The target is a GNAT superfamily N-acetyltransferase from Actinomycetes, shown here as a sequence that may be only one domain of the protein. Enzymes of this family typically transfer an acetyl group from acetyl-coenzyme A to an amine.

Target sequence: MSATILRHADLSTDSDAVTALMSDYLSWAVGRLREEYGVEDSPTDLSAIRESLPSFVPPKGLLIVAERDGEPVGVAALRTLTPEMAEVKRMYVDPRGRGLGLGAALLDRLLTEAHGTLGATTIRLDTCRFMTDAQRLYLSRGFVERGPYEETEIPAHMRQHWRFFERDLHSAPTDARPAIPLSPME

The site poses a mixed chemical problem. Leucines, alanine, tyrosines and a tryptophan on the target's helices offer a greasy, aromatic surface, but arginines, acidic residues and a histidine sit among and around them. A binder has to cover the first group without leaving the second poorly matched. The starting point was a minibinder of 69 residues, built mainly from three helices.

Starting design: MKKFKNLSDDDIDEFFKIFEEFFGGGFTEESFKDFLEYIEEKYAKTGNPKKFKDLLYLLLFVLYMFFLQ

Co-folded model of the target and the binder:
């Protein structure tokens, strides 16, 4: 049986592993296009990825690592948009962590931390239109779709290919466990 | 200003349909290779090398937005 845990990142020891989770596929893709097609101008700057990590530290944000058998296999982060509003960033689970419900576990942890650690009362995110499994997860956790928000980093001419979501953190999804059981014998 | 000046809105819409087809099941070396072979056949080999190049930059942009934004 695999042991999985979720924890706050420790940037003094996790920086390499977290950077790799965030950037290894993109870095490989950039190299492939350079080698095969001569693509020289790239939006990818690996130093920017590592340099961005301190922004995911309270009170500006936070960063969660998912481990499987002691190995980091997933990340999820929050950034603060305003004192009351947080945004999900960097949500990713590596293939080595797939099939274990880690995406849901990371999101649930971010929902708790957005309010409990950052003091946010609203949480937002965006995702590509084709990420239907992710969208089902967000809807199942009480997110509702909305239009693009002002702080989005998605360029205006690309926004039709993204979906935008938000959730109120004042109220949990209705806890269906009633104070009075329907059938105490059962 | 726009890096994708050789792409119409229809080209961008088609890109995302193709992107979903190949990457909806995951970001792997195989799905990346298959995607590139498809757009090369469709664009580079049919006389649209400027569109093909813009699609490669769009691919990197979309991957960047997915992983880093």
């Amino acid at each position: 049986m695999s042991a999985t845990i979720l924890r706050h990142a420790d940037l003094s020891t996790d920086s390499d592993a977290v950077t790799a989770l965030m950037s290894d596929y993109l870095s490989w893709a950039v190299g492939r296009l350079r080698e095969e097609y001569g693509v020289e101008d790239s939006p990818t700057d690996l130093s920017a990825i590592r340099e961005s990590l301190p922004s995911f530290v309270p009170p500006k944000g936070l960063l969660i690592v998912a481990e499987r058998d002691g190995e980091p296999v997933g990340v999820a982060a929050l950034r603060t948009l305003t004192p009351e509003m947080a945004e999900v960033k960097r949500m990713y689970v590596d293939p080595r962590g797939r099939g274990l419900g880690l995406g849901a576990a990371l999101l649930d942890r971010l929902l708790t931390e957005a309010h409990g650690t950052l003091g946010a009362t609203t949480i937002r995110l965006d995702t590509c239109r084709f990420m239907t499994d992710a969208q089902r997860l967000y809807l199942s956790r009480g997110f509702v779709e909305r239009g693009p928000y002002e702080e989005t980093e998605i360029p205006a001419h690309m926004r039709q290919h993204w979906r935008f979501f938000e959730r109120d953190l004042h109220s949990a999804p209705t806890d269906a466990r009633p104070a009075i059981p329907l059938s105490p014998m059962e | 200003m726009k890096k994708f000046k050789n792409l119409s809105d229809d080209d961008i819409d088609e890109f995302f349909k193709i992107f979903e087809e190949f990457f909806g099941g995951g970001f792997t070396e195989e799905s990346f290779k298959d995607f590139l072979e498809y757009i090369e056949e469709k664009y580079a080999k049919t006389g649209n090398p400027k569109k093909f190049k813009d699609l490669l930059y769009l691919l990197l942009f979309v991957l960047y937005m997915f992983f880093l934004q």

In this design, helix 3 crossed the middle of the site, helix 2 lay against the target's Trp28, Leu33 and Tyr37, and helix 1 reached the target's Phe130 and His161. Each step below applied one or two mutations to the working design, and a version that ranked higher replaced it. Every structure, gain, loss and tie described here is a computational estimate, not a measurement.

The first step combined L56F and Y64M, both on the binder's helix 3. Leu56 had packed on the target's Leu33, Tyr37 and Val39, and Tyr64 on its Leu26. The pair ranked lower, so the working design stayed as it was. Both new side chains kept their predecessors' contacts, but binder Phe32 lost the target's Leu33. The bulkier Phe56 may have crowded its surroundings, though the pair cannot be separated.

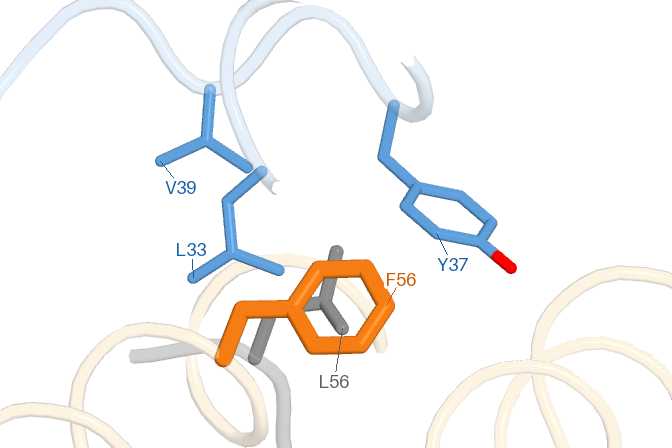
L56F on the binder, with the old side chain in gray, the new one in orange and the target's Leu33, Tyr37 and Val39 in blue. These views use one predicted model apiece and draw its polar contacts as dashes; a bond that most other predictions lack is treated as absent in the text.

Next came D13P on helix 1, where Asp13 had hydrogen-bonded to the target's His161. The calculation put the two versions about level, and Asp13 was kept. Pro13 packed against His161 instead, so one modest contact probably stood in for another.

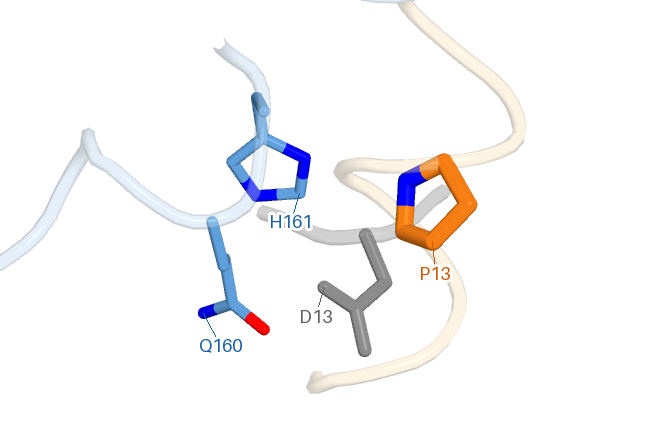
D13P beside the target's Gln160 and His161.

L68K changed a residue near the end of helix 3. Leu68 had packed on the target's Met22, Leu26 and Ile49, while its backbone hydrogen-bonded to Arg90. Predicted affinity was higher with lysine, and L68K entered the working design. The backbone bond survived, but the greasy contacts disappeared; elsewhere, binder Tyr64 now reached the target's Asp45. These contacts do not fully explain the gain. A polar side chain may simply suit this edge better.

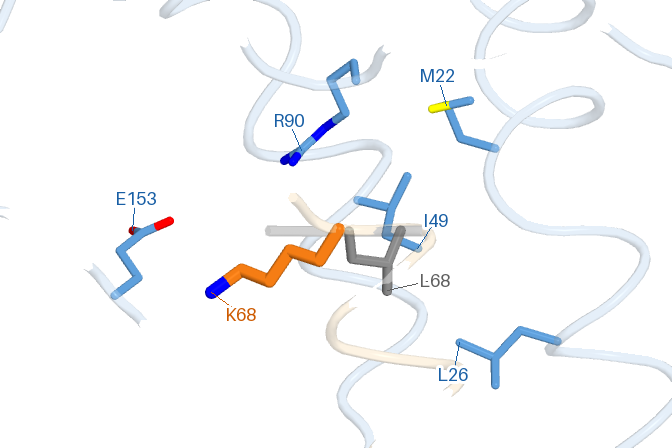
L68K with the target's Met22, Leu26, Ile49, Arg90 and Glu153.

The following step was L63W, in the middle of helix 3, where Leu63 packed on the target's Tyr25. The modelled interaction got much weaker, and leucine stayed. Trp63 actually touched more of the target, adding Leu26, Trp28 and Ala29, but binder Phe32 lost its contact with Tyr25. The likely reason is size: the larger ring seems to have displaced neighbors that were already well placed.

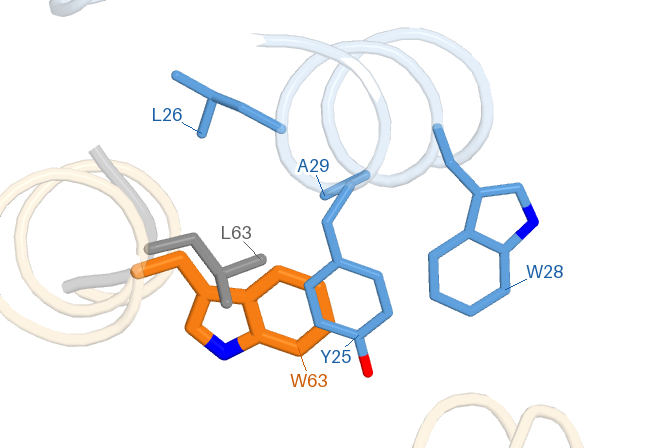
L63W against the target's Tyr25, Leu26, Trp28 and Ala29.

E40P and K53R were then made together. Glu40, on helix 2, had hydrogen-bonded to and packed on the target's Tyr37; Lys53, on helix 3, had hydrogen-bonded to that tyrosine's backbone. The calculation disfavored the pair, which was not carried forward. Pro40 still packed on Tyr37 but lost the hydrogen bond, and Arg53 held no steady contact. Proline also fits poorly within a helix, a plausible cause, although the two mutations were not tested apart here.

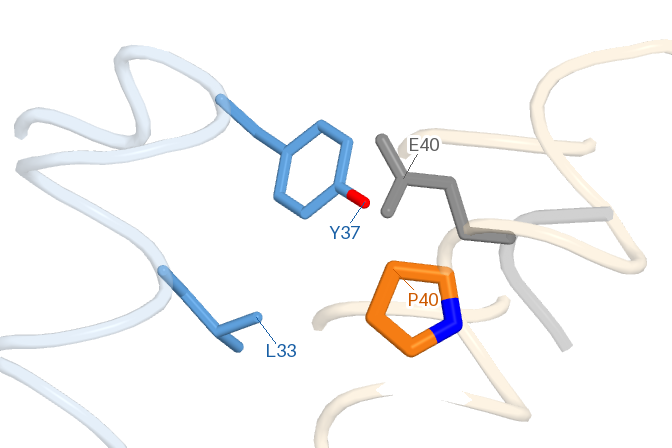
E40P near the target's Leu33 and Tyr37, with the old binder laid onto the new pose.

Another pair, K53A and Y57H, again removed the lysine that bonded to the backbone of the target's Tyr37, and also replaced Tyr57, a helix 3 residue packed on the target's Val39. The result was roughly a tie, and the working design did not change. Ala53 made no steady contact and His57 kept Val39, which suggests that the Lys53 bond contributed little to the prediction.

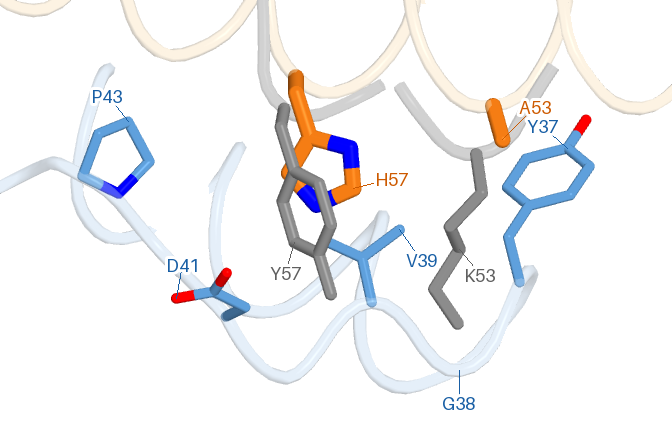
Y57H and K53A with the target's Tyr37, Gly38, Val39, Asp41 and Pro43.

Y57Q tested the same helix 3 position alone, again starting from Tyr57 on the target's Val39. Predicted binding was essentially unchanged, and tyrosine remained. Gln57 gave up Val39 for a side-chain hydrogen bond to the backbone of the target's Asp41, perhaps an even trade of greasy contact for polar contact.

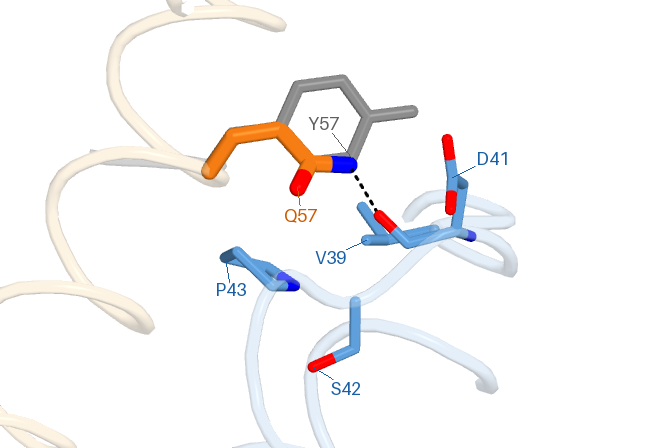
Y57Q with the target's Val39, Asp41, Ser42 and Pro43.

K68S returned to the end of helix 3, where Lys68 contacted the target only through its backbone hydrogen bond to Arg90. Serine ranked about the same, so lysine was retained. The backbone bond persisted. Since a small uncharged residue matched lysine, the earlier gain at this position probably owed little to positive charge.

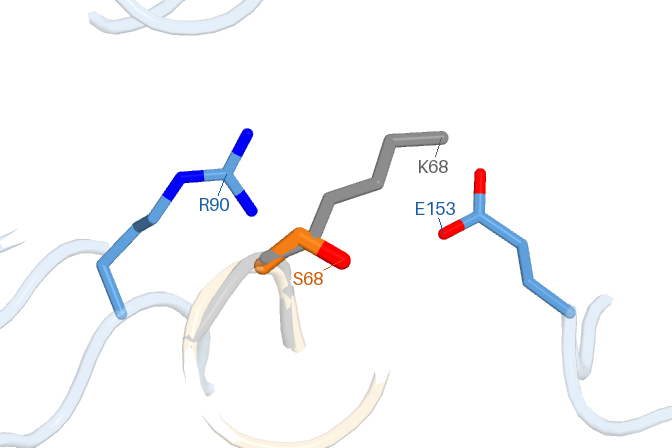
K68S beside the target's Arg90 and Glu153.

In Y64L, the mutation fell on a helix 3 tyrosine that packed on the target's Leu26, Thr44 and Asp45. Leucine was predicted to impair binding severely, and the working design kept Tyr64. Leu64 touched only Thr44. It lacks both the aromatic ring and the hydroxyl group, and so is probably too small and too greasy to serve this mixed patch.

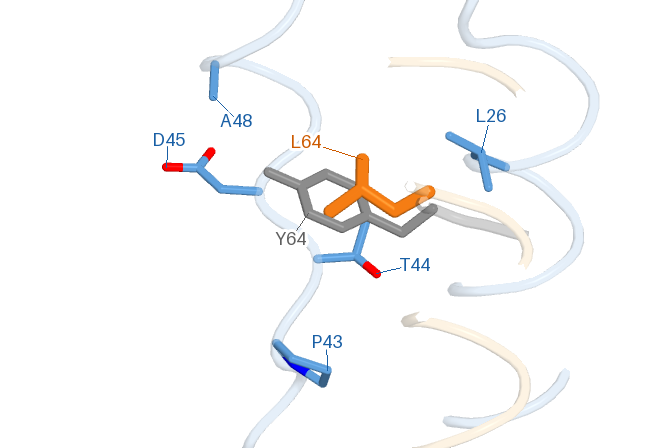
Y64L with the target's Leu26, Pro43, Thr44, Asp45 and Ala48.

E20L replaced a helix 1 glutamate that packed on the target's Phe130. It ranked far lower, and Glu20 stayed. Leu20 still packed on Phe130, so the local contact does not account for the drop. The visible losses lay farther away, where binder Phe32 and Leu63 both came off the target's Tyr25.

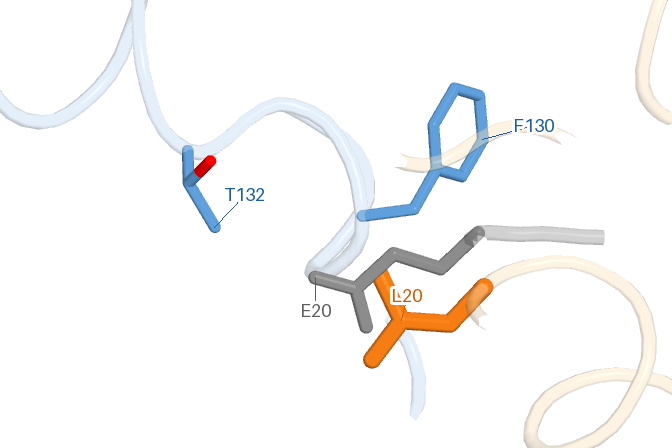
E20L near the target's Phe130 and Thr132.

Y57R brought a third alternative to the tyrosine on the target's Val39. This version was favored by the calculation and became the working design. Arg57 formed a salt bridge with the target's Asp41, hydrogen-bonded to its backbone, and packed on Asp41 and Pro43. Opposite charge is the likely advantage: glutamine had reached the same backbone without it, and histidine had stayed on Val39.

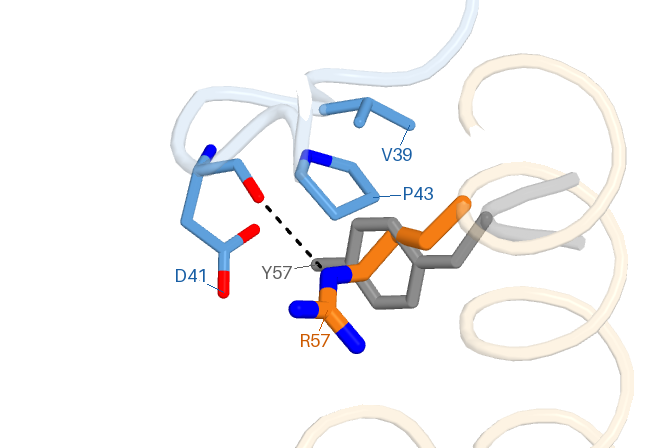
Y57R with the target's Val39, Asp41 and Pro43.

K33D and F66I were introduced together. Lys33, on helix 2, made only marginal contact with the target's Arg32, a residue of like charge; Phe66, on helix 3, packed on the target's Tyr92 and Met131. The modelled interaction got stronger, and both mutations were carried forward. Asp33 formed a salt bridge with Arg32, while Ile66 kept Met131 but released Tyr92. The charge reversal offers a sensible explanation, but the pair does not show how much each mutation contributed.

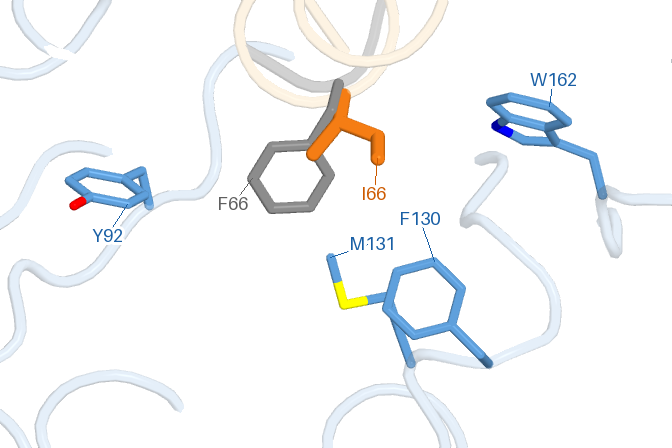
F66I with the target's Tyr92, Phe130, Met131 and Trp162.

K53R revisited helix 3, where Lys53 now had only slight contact with the target's Asp41. Predicted affinity barely moved, and lysine was kept. Arg53 gained a salt bridge with Asp41, but binder Arg57 already paired with that aspartate, so a second positive partner may have added little.

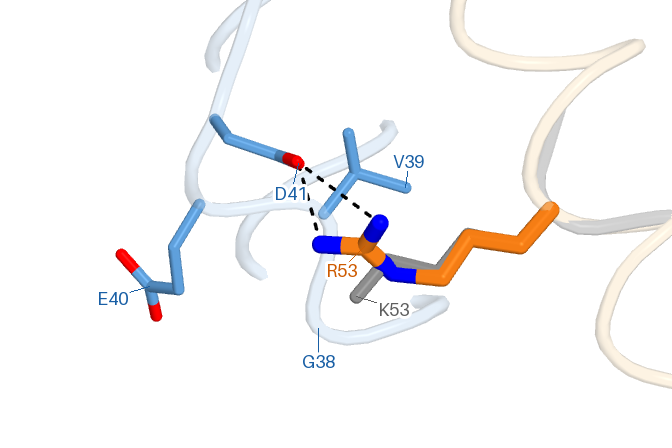
K53R with the target's Gly38, Val39, Glu40 and Asp41.

K2P altered the loop at the start of the binder, where Lys2 had no steady contact with the target. The two versions ranked nearly alike, and Lys2 remained. Pro2 packed on the target's Pro43, as binder Leu60 now did too, but small greasy contacts at this edge seem to count for little.

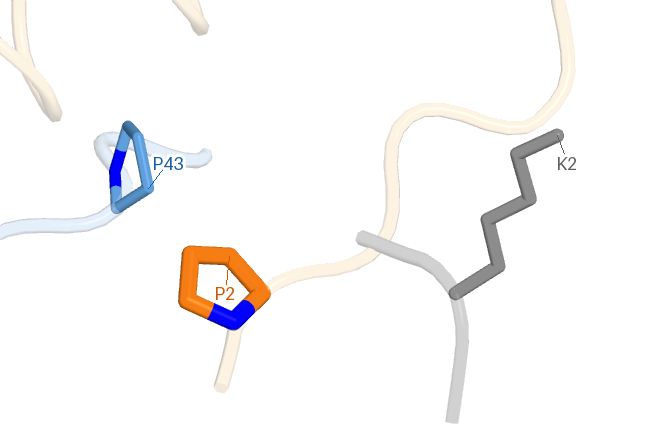
K2P near the target's Pro43, with the old binder laid onto the new pose.

F27L changed the loop before helix 2, where Phe27 packed on the target's Tyr25 and Met131. There was no clear difference in rank, so phenylalanine stayed. Leu27 kept Tyr25 and lost Met131, which suggests that either greasy side chain can fill this spot.

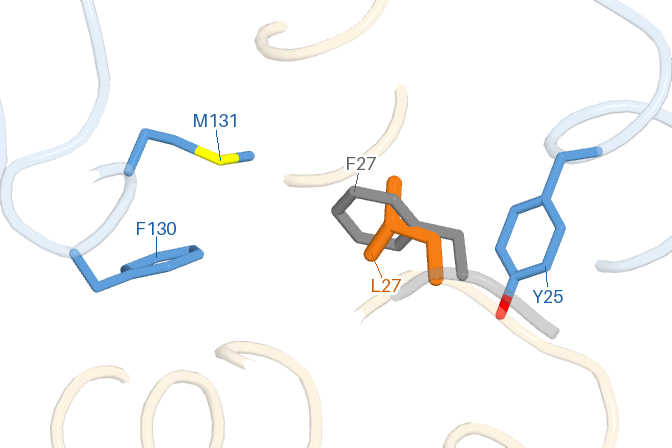
F27L with the target's Tyr25, Phe130 and Met131.

D33E and L63E were tried as a pair. Asp33 held its salt bridge with the target's Arg32, and Leu63 packed on the target's Tyr25. Together they ranked lower and were set aside. Glu33 preserved the salt bridge, and Glu63 hydrogen-bonded to Tyr25, but binder Phe32 lost both Tyr25 and Arg32. Placing a charge at the greasy position 63 is a likely cause, though the pairing leaves this unproven.

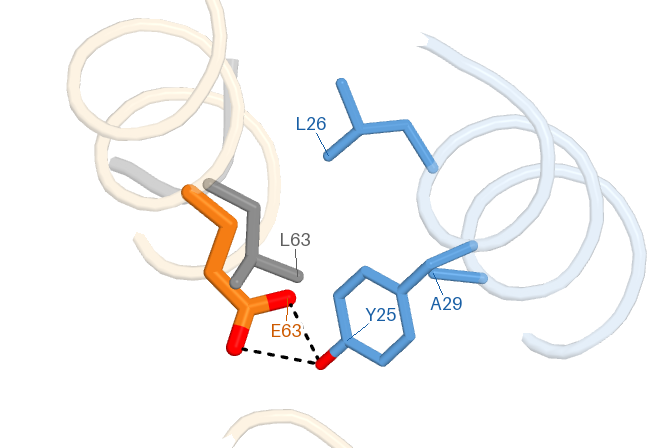
L63E with the target's Tyr25, Leu26 and Ala29.

The best design overall therefore carried L68K, Y57R, K33D and F66I, and it ranked far above the starting design.

Final design: MKKFKNLSDDDIDEFFKIFEEFFGGGFTEESFDDFLEYIEEKYAKTGNPKKFKDLLRLLLFVLYMIFKQ

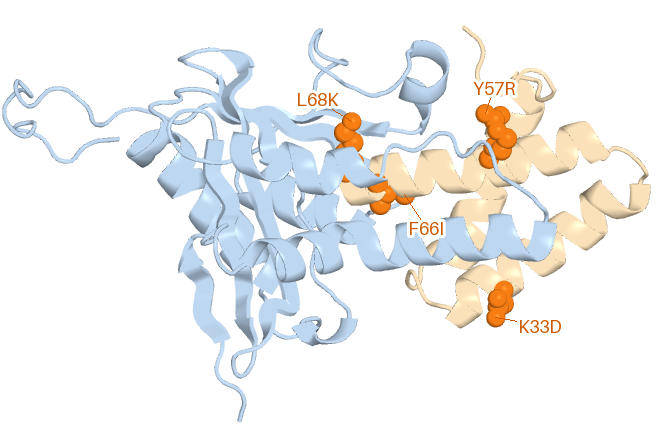
The whole final complex, with the target in pale blue, the binder in pale orange and the side chains that differ from the start as orange spheres.

Taken together, the predictions favor a binder whose helix 3 carries the core of the interface. Position 63 wants a medium-sized greasy residue against the target's Tyr25: leucine held up, tryptophan was much worse, and glutamate did poorly in a pair. Position 64 wants tyrosine, which spans the target's Leu26, Thr44 and Asp45; leucine was much worse there, and methionine belonged to a losing pair. Around this core, charge should complement the target. Arginine at 57 suits Asp41 better than tyrosine, histidine or glutamine did, although histidine was tried only alongside K53A. Aspartate at 33 matches Arg32, with its benefit still tied to isoleucine at 66. At 68, lysine or serine is preferred to leucine. Glutamate at 20 should stay, even though the contacts do not say why, and proline at 40 is best avoided, with the caution that it was tested only with K53R. Positions 2, 13, 27 and 53 tolerated the single changes tried, so they offer room to adjust other properties, while the core is where predicted binding is most easily lost.